User: A glutamate lies on a strand of my target, a DUF3168 domain-containing protein, where two helices of a 72-residue minibinder meet it.

The target sequence: MSIDLEVQKAIRARLVATPAVTDLVPPASILDRNQRPAPSPSIVLGESQEVDEGSSLQRLHTRVYHTIHVWKREPSLEGVKVICGAVRGALWEGRLTLGPGLHAADVKVSGTRAMRDPDGETSHGVVTVEVLVSGVPA

The starting binder: SAARRLLRAIERTTRELAGGYPRFLASNRRWAARFRRALREGITSQDLSYFAADLQAARGVFARERRRRARQ

In silico complex, binder last:
């Protein structure tokens, strides 16, 4: 079992379960890899980094940094900014459920960005999520 | 080219992680392999934006982790 995969699955499950997100981006367009061409709008779960936080009171702690990409063909950054806000809201609400032996002790969005893609037609949003995972895989 | 510059930046980051950041290095190596696959299959401008954004995030994490260890 992989901690970063469990975090990714939990993030996707939360986004799919949140009407504020799925009203903007259909569940079929919440993807785990960049597609060619990307659906518009779409959310793509990006790369992750794991950093050991050490142990505390008989539990291991791992911090997972995960990016979330948002794509939308539009004339401005407005749509991507709205979607990034909905993603942030979804991750603020409630706890993430991880697999056996693991608990999401903390979840926060540590940054959002929006920019125009070089093609001049597409907006690109990036949401950075930090998840503090407590426990060991069962 | 933009693709070549990004490849060099990814490879530099991998070298900097060697010797001190084993989980981070493992994550970065998997990601670098995905980038190289995209290069072989015909990389798009959207792919470059995707990978560049993830490199920027990874470098931010690395800088933070370096600062944390220096305080210990």
């Amino acid at each position: 079992m992989s901690i970063d995969l469990e975090v990714q699955k939990a993030i996707r499950a939360r986004l799919v379960a949140t009407p504020a997100v799925t009203d903007l981006v259909p569940p079929a367009s919440i993807l785990d890899r960049n597609q060619r061409p990307a659906p518009s709008p779409s959310i793509v779960l990006g790369e992750s980094q794991e950093v050991d936080e050490g142990s505390s009171l008989q539990r291991l702690h791992t911090r997972v940094y995960h990016t979330i990409h948002v794509w939308k063909r539009e004339p401005s950054l407005e749509g991507v900014k709205v979607i990034c806000g909905a993603v942030r809201g979804a991750l603020w609400e409630g706890r993430l459920t991880l697999g056996p032996g693991l608990h999401a002790a903390d979840v926060k969005v540590s940054g959002t960005r929006a920019m125009r893609d070089p093609d001049g037609e597409t907006s690109h949003g990036v949401v950075t999520v930090e998840v503090l995972v407590s426990g060991v895989p069962a | 080219s933009a693709a070549r510059r990004l490849l060099r930046a990814i490879e530099r980051t991998t070298r900097e992680l060697a010797g001190g950041y084993p989980r981070f290095l493992a994550s970065n190596r998997r990601w670098a392999a995905r980038f190289r696959r995209a290069l072989r299959e015909g990389i798009t401008s959207q792919d470059l934006s995707y990978f560049a954004a993830d490199l920027q995030a990874a470098r931010g994490v690395f800088a933070r982790e370096r600062r944390r260890r220096a305080r210990q």

How do they fit together?

Expert: That glutamate is target Glu47. Binder helix 2 faces it and its acidic neighbours, while helix 3 crosses the target's sheet by Tyr65, His69 and Trp71. All structures and outcomes here are computed predictions, with no experiment to confirm them. Each mutant is compared with the baseline, the best binder so far.

User: What does Arg64Met do?

Expert: Binder Arg64, on helix 3, hydrogen-bonds to target Tyr65 and forms a salt bridge with Glu130. The prediction is essentially unchanged, so arginine stays. Methionine rests against Tyr65, which may offset the missing polar contacts.

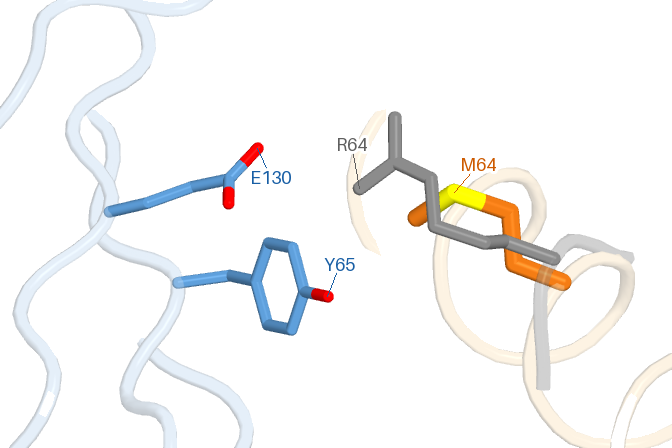
Arg64Met beside target Tyr65 and Glu130, with the old side chain gray, the new one orange and target residues blue. Here and below, any dashes link polar atoms that lie close in one sampled model; some don't hold up in repeat predictions, and the text doesn't count them.

User: And Gln46Pro + Ala58Leu?

Expert: On helix 3, Gln46 lies against target Trp71 and Ala58 against target Gln49. The pair gives a large predicted loss, with no reliable placement of the binder. Proline may distort the helix, but neither change is isolated here.

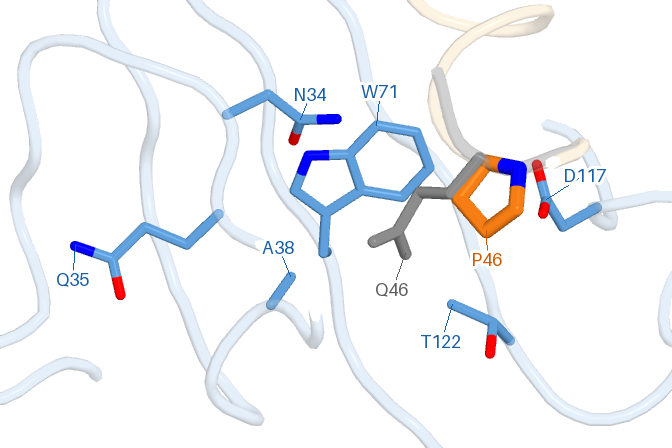
Gln46Pro laid onto the baseline's pose, near target Asn34, Trp71 and Asp117.

User: What about Glu41Tyr + Val61Ile?

Expert: Glu41, on helix 2, grazes target Arg36, and Val61, on helix 3, meets target Tyr65. This is a predicted loss. Both replacements keep much the same contacts, leaving the result unexplained.

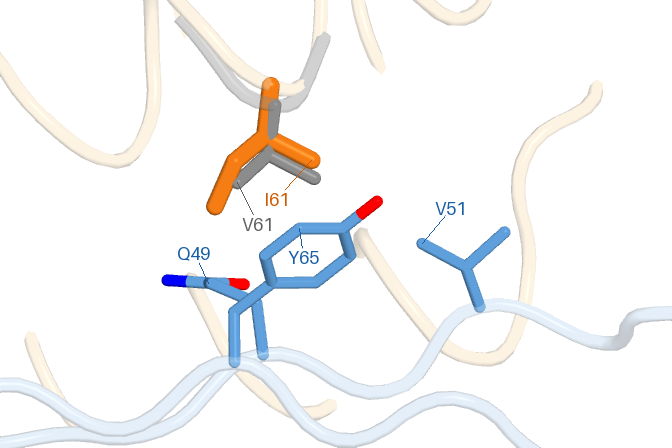
Val61Ile with target Gln49, Val51 and Tyr65.

User: How does Arg23Glu + Asp47Ala fare?

Expert: Binder Arg23, on helix 2, pairs with target Glu50 and Asp52 and hydrogen-bonds to Thr62. Binder Asp47, on helix 3, bonds to target Asn34 and pairs with Arg36. The predicted loss is large, and the binding arrangement becomes uncertain. Placing an acid among acids and removing a distant salt bridge could both contribute.

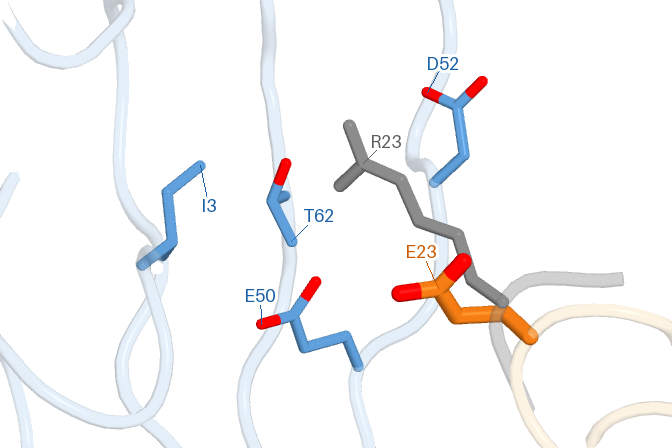
Arg23Glu with target Glu50, Asp52 and Thr62.

User: What happens with Ser49Glu?

Expert: Binder Ser49, on helix 3, hydrogen-bonds to target Asp117. Changing it brings a large predicted loss. No dependable complex emerges, plausibly because glutamate replaces a hydrogen-bond donor with a charge that repels the aspartate.

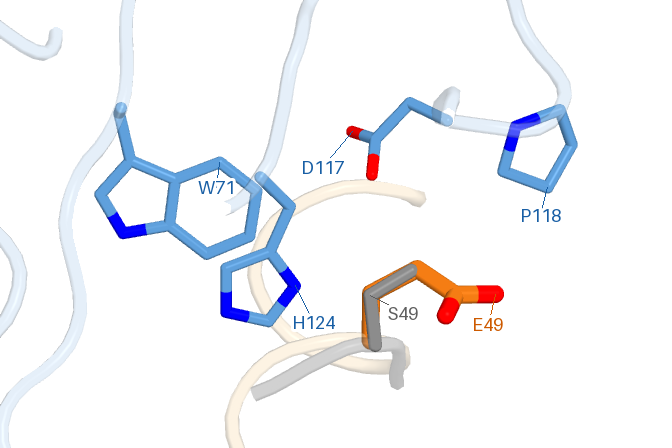
Ser49Glu near target Trp71, Asp117 and His124.

User: And Gln46Leu?

Expert: This replaces the glutamine against target Trp71, and the result is a large predicted loss. Leucine touches target Trp71, Asp117 and Thr122, while binder Asp54 loses its hydrogen bond to target Thr67. These partly polar surroundings may suit an amide better than a hydrocarbon.

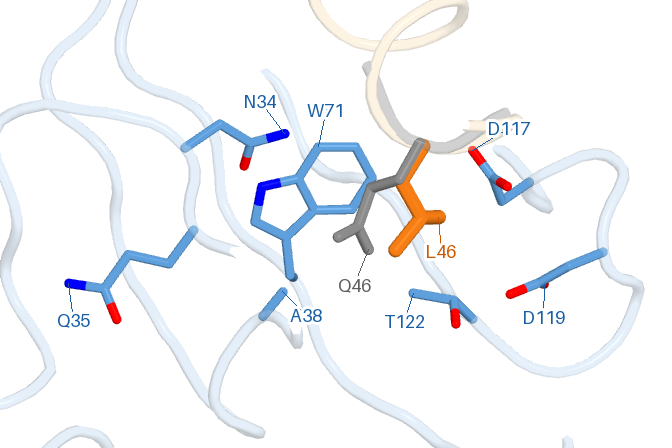
Gln46Leu among target Trp71, Asp117, Asp119 and Thr122.

User: What about Gln46Phe?

Expert: An aromatic ring takes glutamine's place beside target Trp71. Again the predicted loss is large. Phenylalanine reaches target Asn34, Ala38 and Trp71, but binder Asp54 loses contact with target Thr67. Extra packing apparently cannot substitute for glutamine's shape and polarity.

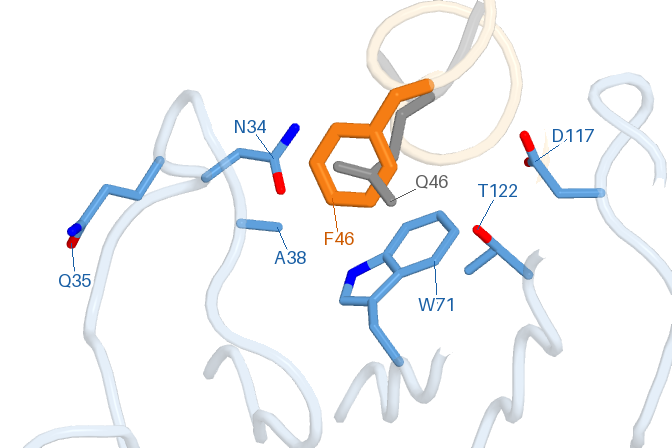
Gln46Phe beside target Asn34, Ala38 and Trp71.

User: How about Arg34Val + Arg64Lys?

Expert: Binder Arg34, on helix 2, forms a salt bridge with target Glu47, while Arg64 engages target Tyr65 and Glu130. A large predicted loss follows, without a trustworthy docking position. Since position 64 tolerates methionine, removing the bridge to Glu47 is the likelier cause, though that is not isolated.

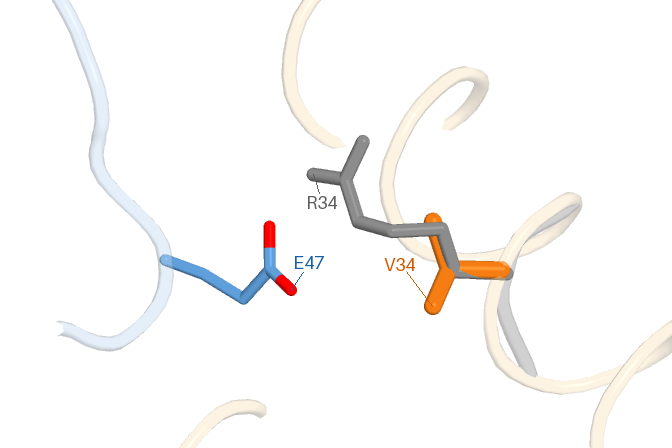
Arg34Val laid onto the baseline's pose, beside target Glu47.

User: And Phe24Met + Gln46Asp?

Expert: Phe24, on helix 2, leans on target Gln49, and Gln46 on target Trp71. Together the changes produce a large predicted loss and leave the binder's position unresolved. Aspartate is shorter than glutamine and may be repelled by target Asp117 and Asp119, although losing the phenyl ring could also matter.

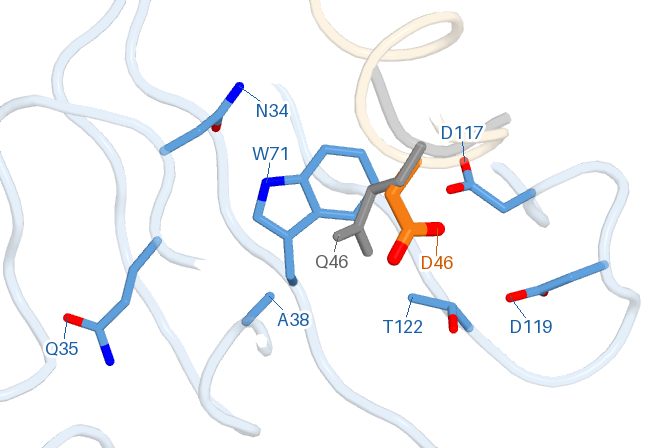
Gln46Asp near target Trp71, Asp117 and Asp119.

User: What does Arg23Asn do?

Expert: It removes the arginine that engages target Glu50, Asp52 and Thr62. The mutant shows a predicted loss. Asparagine only brushes the acids, suggesting that this position needs reach and positive charge.

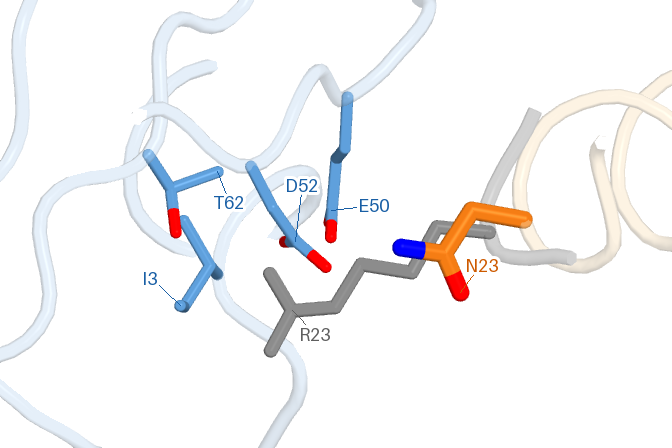
Arg23Asn with target Glu50, Asp52 and Thr62.

User: What about Trp31Ile + Ala53Val?

Expert: Trp31, on helix 2, lies against target Glu47. Ala53, on helix 3, scarcely reaches target His69, Arg113, His124 and Val126. This is a predicted gain, and both changes enter the baseline.

Val53 now sits against target His69, His124 and Val126, probably filling space that alanine leaves open. Ile31 keeps the contact with target Glu47, and binder Ser27 adds hydrogen bonds to that glutamate and the backbone of target Ser48. Binder Asp54 no longer has its charge close to Glu47, though it loses target Thr67. Either change, or both, could be responsible.

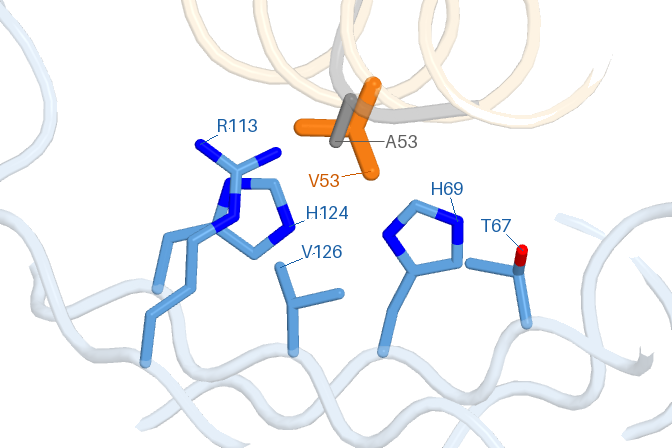
Ala53Val facing target His69, His124 and Val126.

User: How does Ser49Met fare?

Expert: In the new baseline, Ser49 touches target Trp71 and bonds to Asp117. The prediction stays about level, and serine is retained. Methionine contacts target Met115, Asp117, Pro118 and His124, perhaps trading a hydrogen bond for packing. Its fit hints that glutamate's problem here is charge more than length, although the baselines differ.

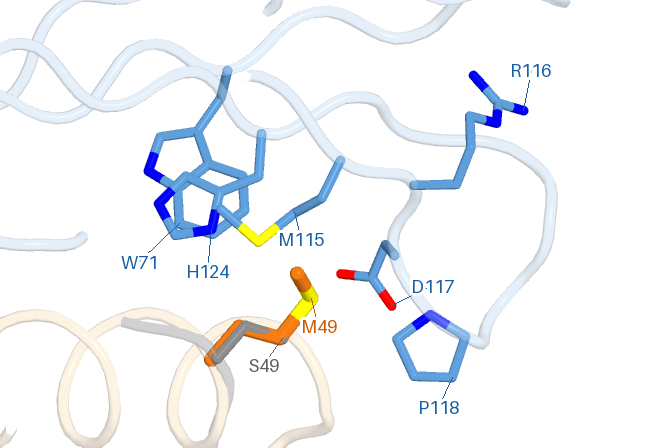
Ser49Met among target Met115, Asp117, Pro118 and His124.

User: And Gly42Trp?

Expert: Gly42, in the loop between binder helices 2 and 3, makes a backbone hydrogen bond to target Arg36. Tryptophan causes a large predicted loss, with no well-defined complex. The turn may need glycine's backbone freedom, or lack room for a ring.

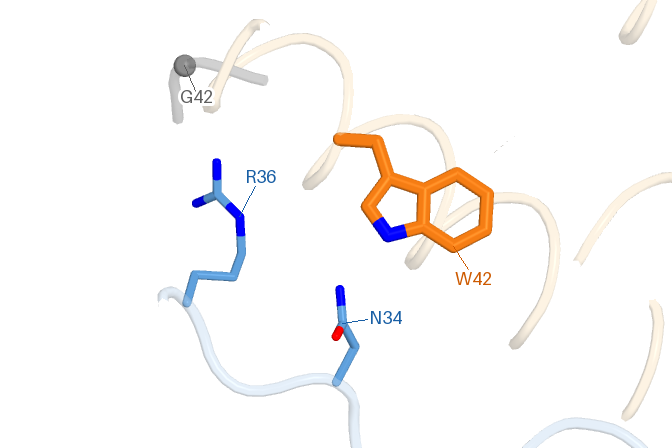
Gly42Trp laid onto the baseline's pose, near target Asn34 and Arg36.

User: What happens with Gln46Val + Asp54His?

Expert: Gln46 meets target Trp71. Asp54, midway along helix 3, hydrogen-bonds to target His69 and the backbone of Glu47. The outcome is a predicted loss. Valine still touches Trp71, but His54 only skims target Glu47 and Gln49, and binder Ser27 and Arg30 lose their bonds to that glutamate's side chain. A disturbed polar network is a plausible cause, with each change's share unknown.

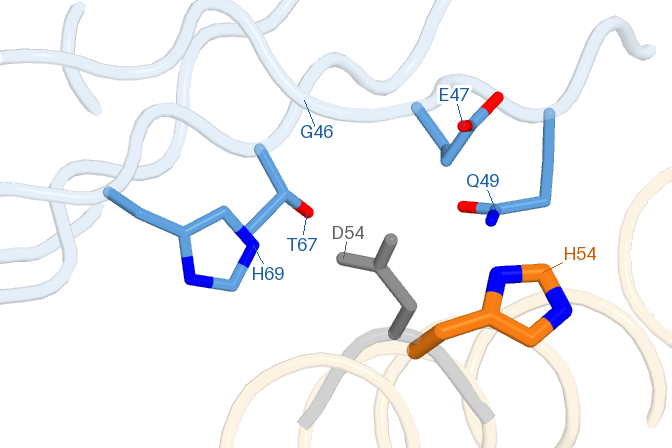
Asp54His beside target Glu47, Gln49 and His69.

User: How about Gly42Tyr + Val53Glu?

Expert: Gly42 bonds through its backbone to target Arg36, and Val53 nestles against target His69, His124 and Val126. There is a large predicted loss, and the binder cannot be placed with confidence. Tyrosine may upset the turn, as tryptophan seems to, while glutamate could bury a charge against the sheet.

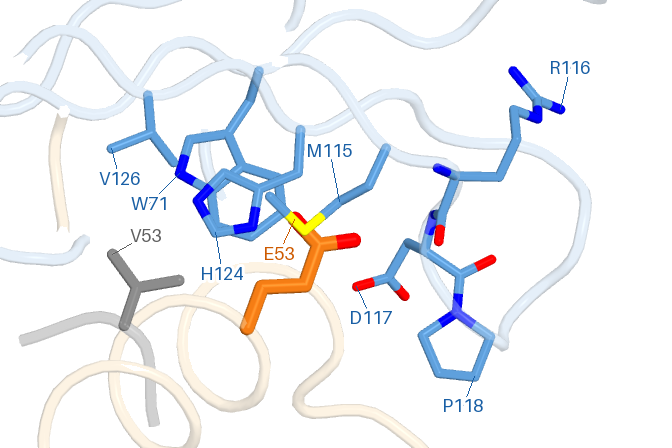
Val53Glu laid onto the baseline's pose, near target Met115, His124 and Val126.

User: What does Ala58Leu do alone?

Expert: Ala58 touches target Gln49. Leucine yields a predicted gain and joins the baseline. Its partner is still Gln49, so the contacts offer little explanation, though a larger side chain may cover it more fully. This points to proline as the likely trouble in Gln46Pro + Ala58Leu, albeit on an earlier baseline.

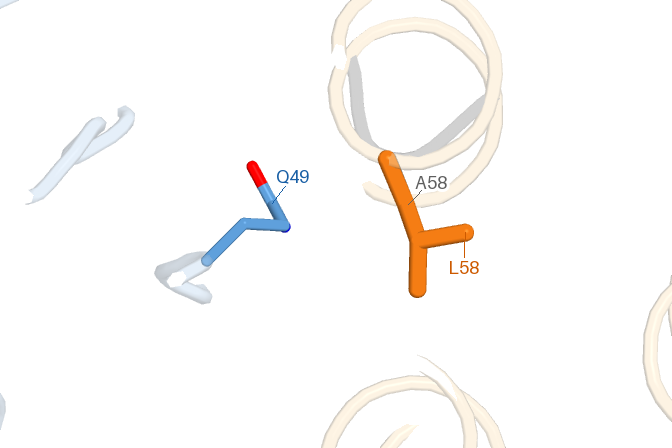
Ala58Leu beside target Gln49.

User: And Arg30Ala?

Expert: Binder Arg30, on helix 2, forms salt bridges with target Asp4 and Glu47. Shortening it gives a predicted loss. Alanine hardly reaches Glu47, and binder Asp54 loses its bond to that residue's backbone while sitting near its negative charge. Arginine probably helps balance this cluster of acids.

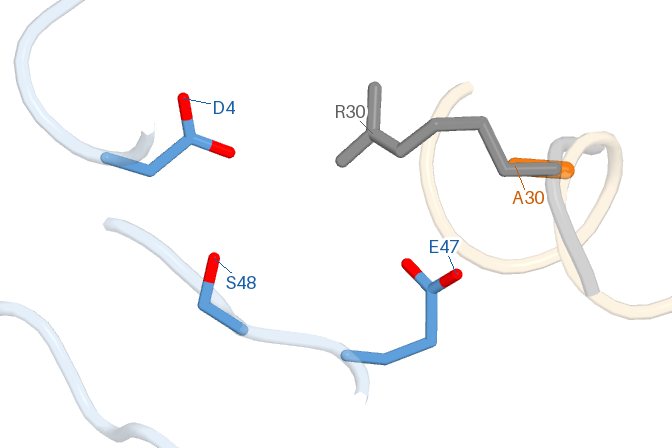
Arg30Ala with target Asp4, Glu47 and Ser48.

User: What about Arg23His + Arg30Pro?

Expert: Arg23 pairs with target Glu50 and Asp52, and Arg30 with target Asp4 and Glu47. Here the predicted loss is large. Histidine merely grazes its acids, proline makes no consistent contact, and binder Phe24, Ser27 and Ile31 each lose an interaction. Missing salt bridges and a proline within helix 2 probably both contribute.

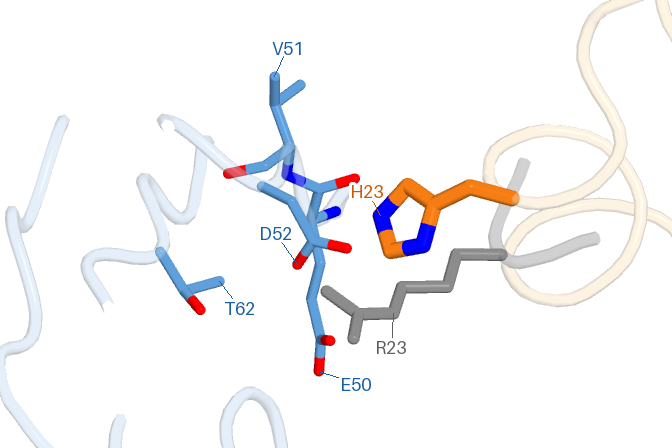
Arg23His near target Glu50, Asp52 and Thr62.

User: Which design ranks highest overall?

Expert: The one carrying Trp31Ile + Ala53Val + Ala58Leu, a large predicted gain over the start with a confidently modelled interface.

Its sequence: SAARRLLRAIERTTRELAGGYPRFLASNRRIAARFRRALREGITSQDLSYFAVDLQALRGVFARERRRRARQ

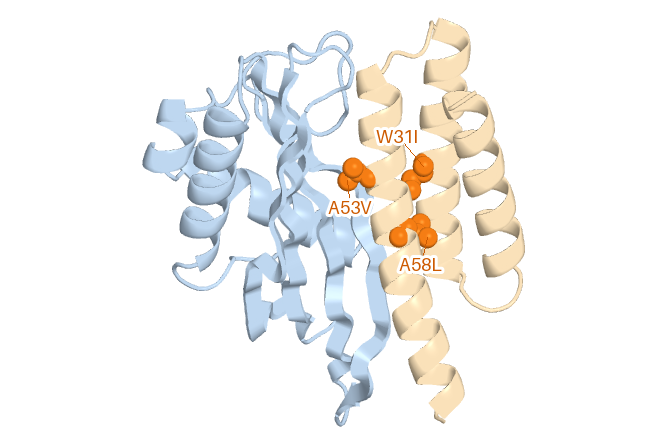
The whole final complex, with the target pale blue, the binder pale orange and the side chains changed by Trp31Ile + Ala53Val + Ala58Leu as orange spheres.

User: What does this target want from a binder?

Expert: Along binder helix 2, the predictions favor long, positive side chains facing the target's acids: Arg23 for Glu50 and Asp52, Arg30 for Asp4 and Glu47, and probably Arg34 for Glu47.

Against the sheet, they favor moderately sized nonpolar residues. Binder Leu58 covers target Gln49, while Val53, facing target His69, His124 and Val126, is supported together with Ile31. Binder Tyr50 also lies across target Asn34, Val44, His69 and Trp71, though no mutant tests it.

Elsewhere they favor keeping glycine at binder position 42 and a neutral amide at 46, where glutamine in the final model touches target Trp71 and hydrogen-bonds to Asp119 and Thr122. Binder Asp47 and Asp54 appear worth keeping for their polar bonds, on evidence from paired changes only. Positions 49 and 64 accept methionine without a predicted benefit.

The predictions argue against new acids near the target's acidic patches, a bulky ring in the turn, hydrophobic replacements for Gln46, shortening the helix 2 arginines and, probably, proline in either contacting helix.